The target is an antibiotic biosynthesis monooxygenase from Actinomycetes.

Target sequence: MDSYVLVVADVSCDPKDVDAFGRVMREFAAACREEPGCLSYEIFRSEDVPERFVFLEKYVDSAAFAAHRACDHYRDIGLARLLPLITAHDVRMYDRPREVPPE

Starting nanobody, numbered sequentially along the chain: QVQLQESGGGLVQAGGSLRLSCAASGNIAEFYHQGWYRQAPGKEREFVAGIEGDEPFYADSVKGRFTISRDNAKNTVYLQMNSLKPEDTAVYYCAAIDGDNLPAYWGQGTQVTVSS

Here is the predicted structure of the unmutated complex.
Amino acid sequence: MDSYVLVVADVSCDPKDVDAFGRVMREFAAACREEPGCLSYEIFRSEDVPERFVFLEKYVDSAAFAAHRACDHYRDIGLARLLPLITAHDVRMYDRPREVPPE
Amino acid sequence: QVQLQESGGGLVQAGGSLRLSCAASGNIAEFYHQGWYRQAPGKEREFVAGIEGDEPFYADSVKGRFTISRDNAKNTVYLQMNSLKPEDTAVYYCAAIDGDNLPAYWGQGTQVTVSS
């Protein structure tokens, strides 16, 4: 199994902002996927709680994640346009997660 | 855990100035981002100014009028607001994100009211 950093960002916005959040979120994800160190960037929306989203992000290593936070789009989209819409934010990071084999 | 406390809000006439302060409990050396956001009644919360590392950055609507700064010795971030306009009327919140990518910390807000 290849080594990587997994980021799970559980993010919510105000219910009235779901459409705006979705548009900005997709723009942000597109920019993140262009980063050399971003292996994948996937966005999921909760079926039960429409204003709740999960970002599932993989970076080649911790230096790649540090570079992600130093990108212009992290500042200009993430900090300037996404963060003000966020009402709850729980981000977990896992270095070299280990897969549990199937039974 | 970190607590943020804003102060310095108030009522001011258009063209006037205010300085907002955001004092942090705990060590702010680990903060990746510190910034100011504002929310006017009936509007979305919007970005005003931030510091990423040592680099300040601003929303277009406040460039040239507002200056963000940080005093690490006092664990405090400031927003100097000059040439205030009625459109700047809002509750101003400070925010911080630490280096472990934990949830953003928010202050409770301070009211700024700019009368014409």

All structures here are modeled, and every effect on binding is a prediction drawn from them, not a measurement.

The first design makes the nanobody edit F57Y in CDR2, where F57 rests against target R75 and L79. It ranks worse than the starting sequence, which remains the incumbent. Y57 keeps R75 but loses L79, suggesting that the added hydroxyl shifts the ring off a useful hydrophobic contact.

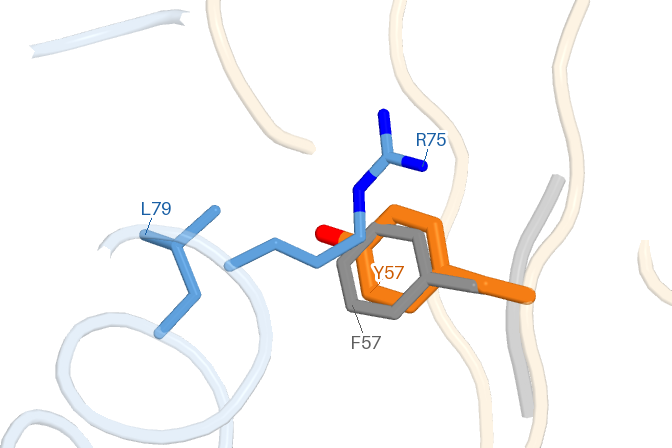
F57Y beside target R75 and L79, with the old side chain gray, the new one orange and target residues blue. Each close-up shows one of several predicted models, with close polar atoms joined by dashes; a bond that most other predictions lack is treated as absent in the text.

Y32W alters a CDR1 residue that lies against target R69 and Y74 and hydrogen-bonds to the R69 backbone. The edit is predicted to be tolerated, without gain, and is not kept. W32 touches both residues but lacks the hydrogen bond, so that bond may contribute little.

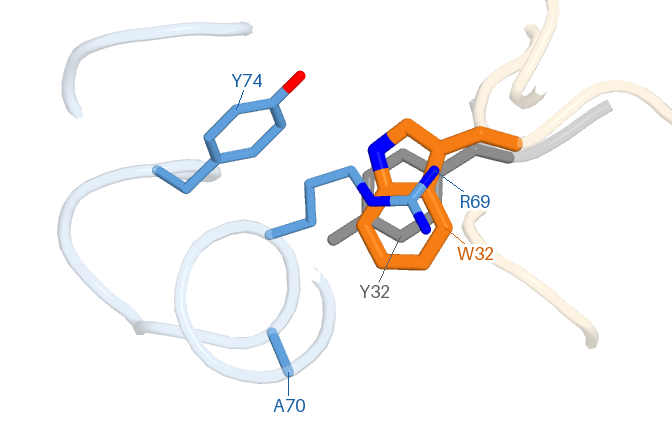
Y32W with target R69, A70 and Y74.

In CDR2, E52N replaces a glutamate that contacts target R75. This design ranks better and becomes the incumbent. N52 only grazes R75 and L79, while binder A104 gains a backbone hydrogen bond to target H89. The local contacts do not explain the gain, though a neutral amide may be cheaper to shield from water than a carboxylate.

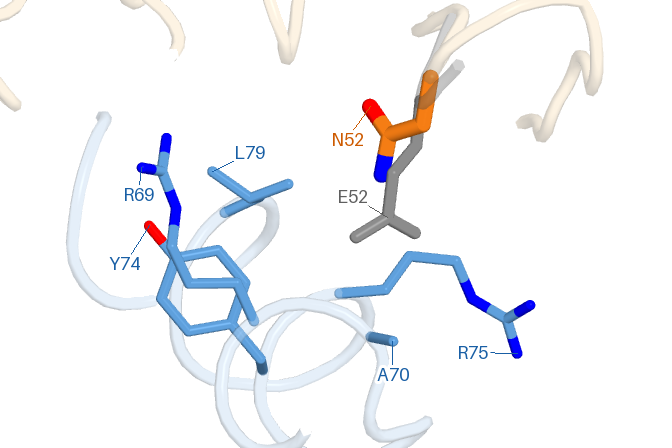
E52N with target R69, A70, Y74, R75 and L79.

Y32W returns on the N52 background, where Y32 still contacts target R69 and Y74 and bonds to the R69 backbone. The ranking is essentially unchanged, and the incumbent stands. W32 again lacks the hydrogen bond and now reaches target L79, but binder L102 loses target F65. These changes may offset each other.

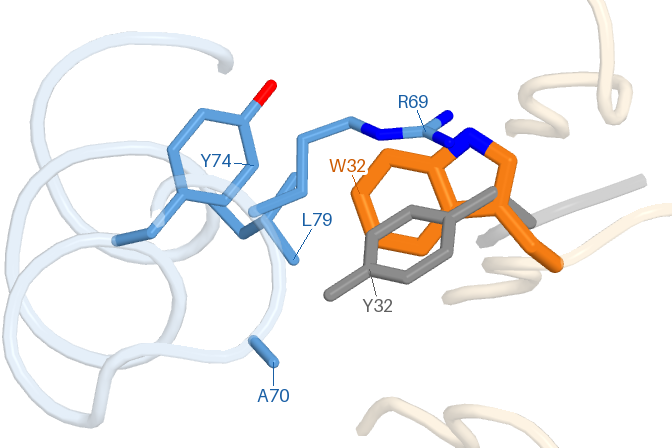
Y32W with target R69, A70, Y74 and L79.

L102M edits a CDR3 leucine that touches target F65, R69, V91 and M93. It is predicted to leave binding about the same and is not adopted. M102 retains only R69 and V91, which suggests that the F65 and M93 contacts are dispensable.

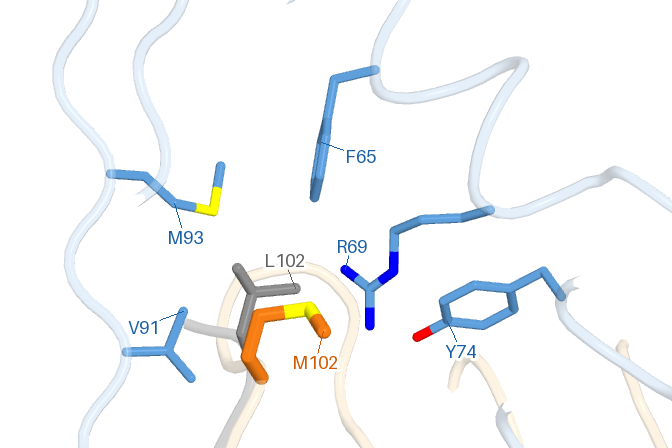
L102M with target F65, R69, Y74, V91 and M93.

Also in CDR3, A104I changes a residue whose only contact is its backbone hydrogen bond to target H89. The edit is predicted to boost binding and is carried forward. I104 preserves the bond and adds side-chain contact with target L83, I86 and H89. The larger branched group probably covers hydrophobic surface that alanine cannot reach.

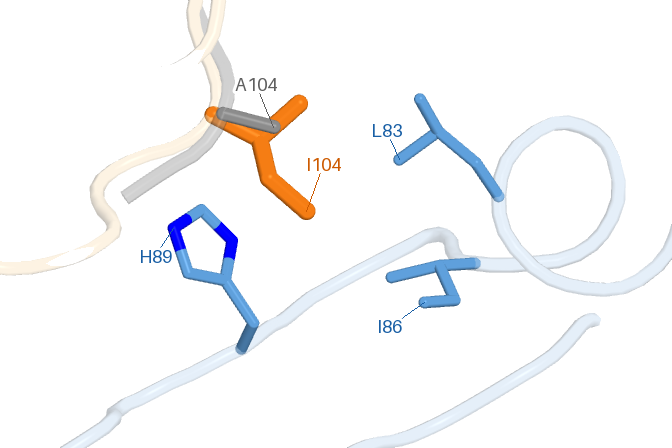
A104I with target L83, I86 and H89.

The next design carries N52D, at the asparagine that brushes target R75 and L79. It ranks far worse than the incumbent. D52 makes no lasting contact, even with the positively charged R75. Since aspartate and asparagine are nearly the same size, the likely cause is the added charge or the loss of the amide hydrogen-bond donor.

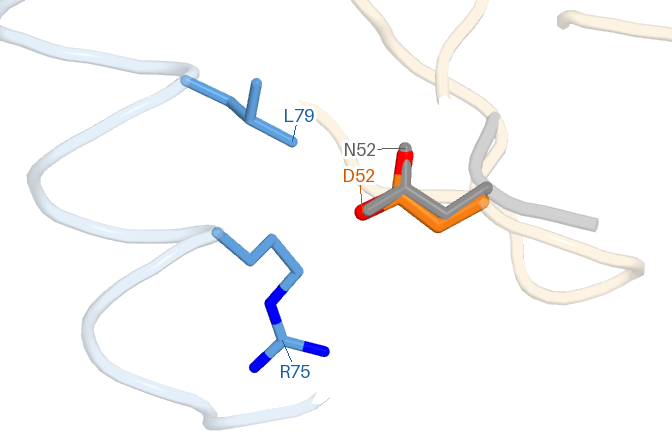
N52D with target R75 and L79.

G99S/I104L combines two CDR3 edits. G99 makes a backbone hydrogen bond to target R69, and I104 contacts target L83, I86 and H89, also bonding to H89 through its backbone. The pair is predicted to be tolerated but no improvement, and neither edit is kept. S99 has only slight contact with R69, and L104 loses I86 while keeping L83, H89 and the hydrogen bond. Leucine may preserve enough hydrophobic coverage, although the two effects cannot be separated.

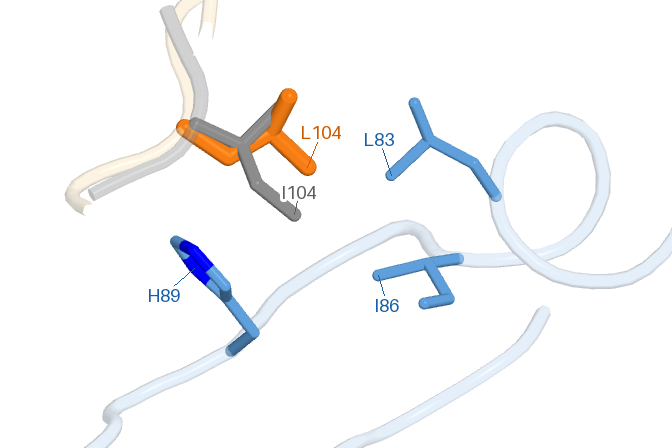
I104L with target L83, I86 and H89.

L102P puts proline in place of the leucine that meets target F65, R69, V91 and M93. This design ranks level with the incumbent, which is retained. P102 touches only V91, but hydrogen bonds appear from binder R45 to the target I86 backbone and from the binder D98 backbone to target R69. A small rearrangement may compensate for the lost packing.

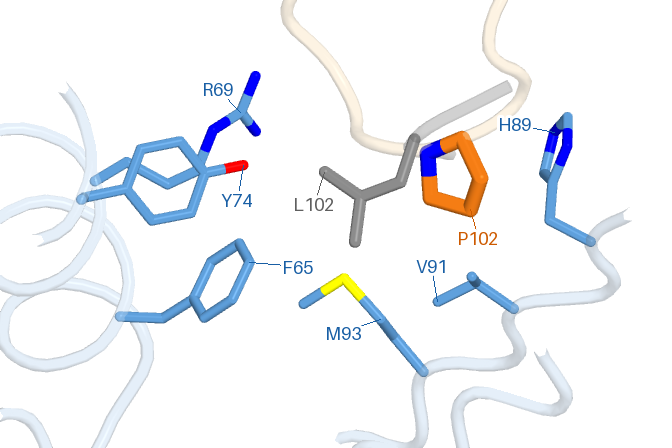
L102P with target F65, R69, Y74, H89, V91 and M93.

F57G removes the side chain that lies across target R75 and L79. The edit is predicted to be severely damaging and is discarded. G57 has no stable contact with the target, and glycine may also loosen the backbone. Together with F57Y, this points to the phenyl ring, and its contact with L79, as an important support.

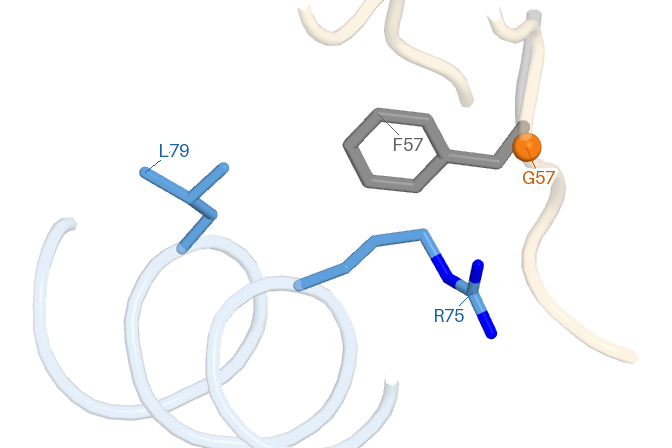
F57G with target R75 and L79.

Y32F removes the hydroxyl from a tyrosine that now touches target R69, Y74 and L79 and hydrogen-bonds to the R69 backbone. Predicted binding hardly changes, so Y32 stays. F32 keeps R69 and Y74 but loses L79 and the bond. As with tryptophan, the hydroxyl appears unnecessary.

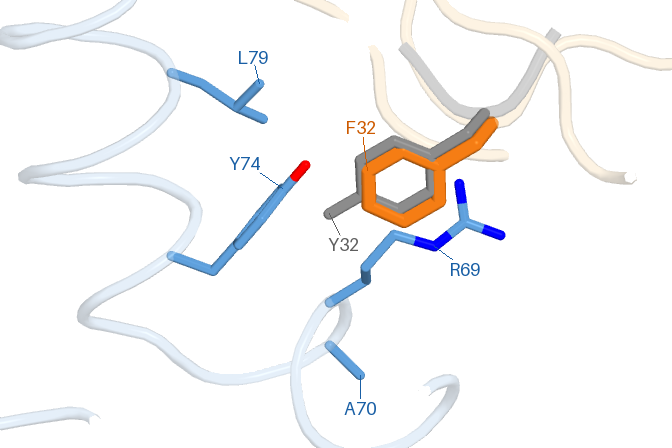
Y32F with target R69, A70, Y74 and L79.

Y32E/H33Y changes neighboring CDR1 residues. Y32 has the same contacts with target R69, Y74 and L79, including the backbone bond, and H33 touches target L79. The pair is predicted to be advantageous and gives a new incumbent. E32 gives up Y74, L79 and the backbone bond but lies along R69 and forms a salt bridge with it, while Y33 spans L79 and L83.

Elsewhere, binder N52 settles against L79 and hydrogen-bonds to the R69 backbone. Binder G99 and I104 lose their backbone bonds to target R69 and H89, respectively, and L102 loses target V91. Charge pairing, wider hydrophobic coverage and the repositioned N52 could all contribute, and neither edit can be credited alone.

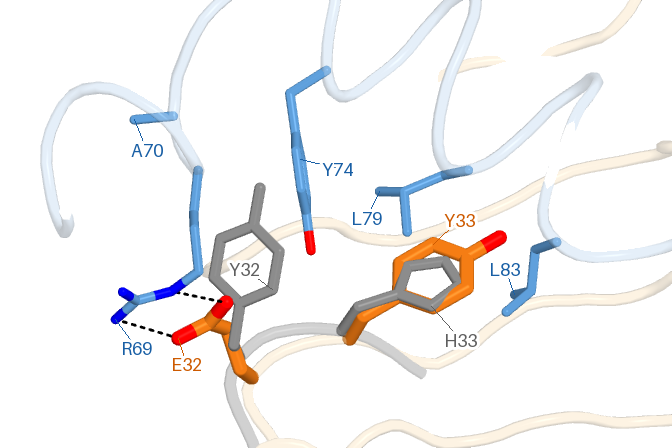
Y32E/H33Y with target R69, A70, Y74, L79 and L83.

D98H edits a CDR3 residue with no persistent target contact. The design ranks about the same and is not carried forward. H98 also stays clear of the target, which probably explains why removing the negative charge matters little.

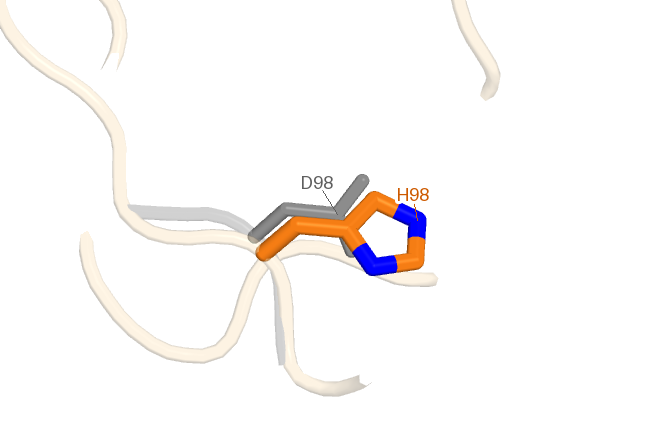
D98H, with no target residue close enough to be drawn.

In CDR2, D54G replaces another aspartate that makes no stable contact. The edit is predicted to be neutral, leaving the incumbent in place. G54 gains no contact, and the loop seems to accept the extra flexibility.

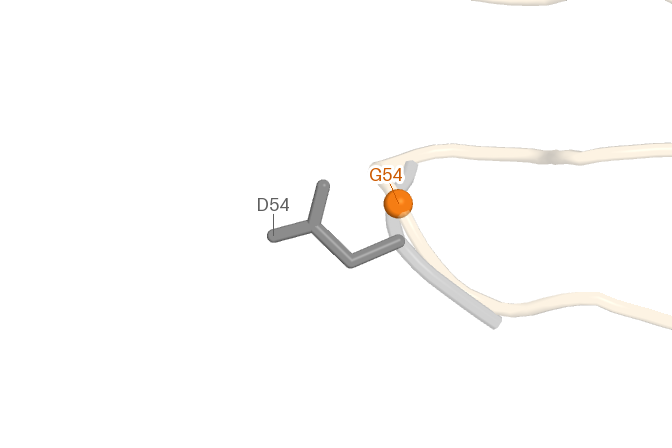
D54G, with no target residue close enough to be drawn.

N52T changes the asparagine that now bonds to the target R69 backbone and rests against L79. It is predicted to diminish binding and is dropped. T52 lacks the bond and only skims L79, and binder L102 loses target R69. The shorter, branched side chain probably cannot place a donor where the amide does.

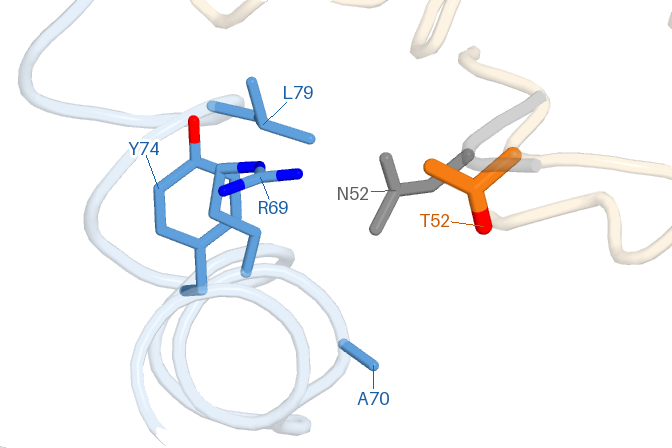
N52T with target R69, A70, Y74 and L79.

N52F puts an aromatic ring in place of the same amide, with its R69 backbone bond and L79 contact. This design ranks far worse, and N52 is retained. F52 lies against target R69 and Y74 but has neither of the original interactions, and binder L102 trades target R69 for V91. The ring cannot donate the hydrogen bond, and its bulk may disturb the neighboring contacts.

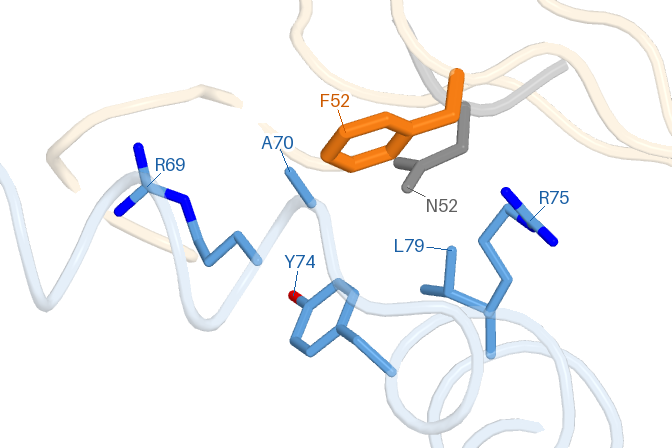
N52F with target R69, A70, Y74, R75 and L79.

The best design overall carries Y32E/H33Y/E52N/A104I. It ranks far better than the starting nanobody, and its interface is predicted with confidence.

Its sequence: QVQLQESGGGLVQAGGSLRLSCAASGNIAEFEYQGWYRQAPGKEREFVAGINGDEPFYADSVKGRFTISRDNAKNTVYLQMNSLKPEDTAVYYCAAIDGDNLPIYWGQGTQVTVSS

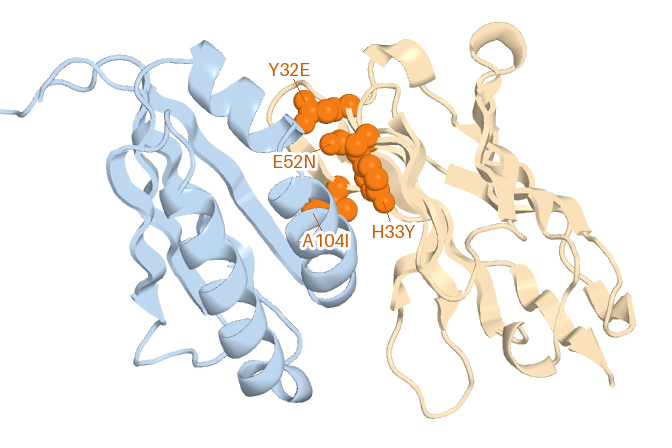
The final complex, with the target pale blue, the nanobody pale orange and side chains that differ from the start as orange spheres.

The predictions favor a binder that covers the target's helical surface at L79, A80, L83 and P84, and the adjacent loop residue I86, with aromatic and aliphatic side chains. Binder F57 meets target R75 and L79, Y33 bridges L79 and L83, and a branched hydrophobic residue at 104 covers L83, I86 and H89. Binder Y37, R45, F47, I97 and W106 complete this patch, with Y37 bonding to the L79 backbone, although none was varied.

Target R69 is the main polar partner in the models. Its backbone is best served by a neutral asparagine at binder position 52, and its side chain pairs with E32, an edit favored in combination with Y33. Binder positions 54, 98 and 102 accept the substitutions tried, without predicted gain. Binder E44 remains near the like-charged target D17, at an untested cost. The predictions argue against tyrosine or glycine at 57, and against acidic residues, threonine or phenylalanine at 52.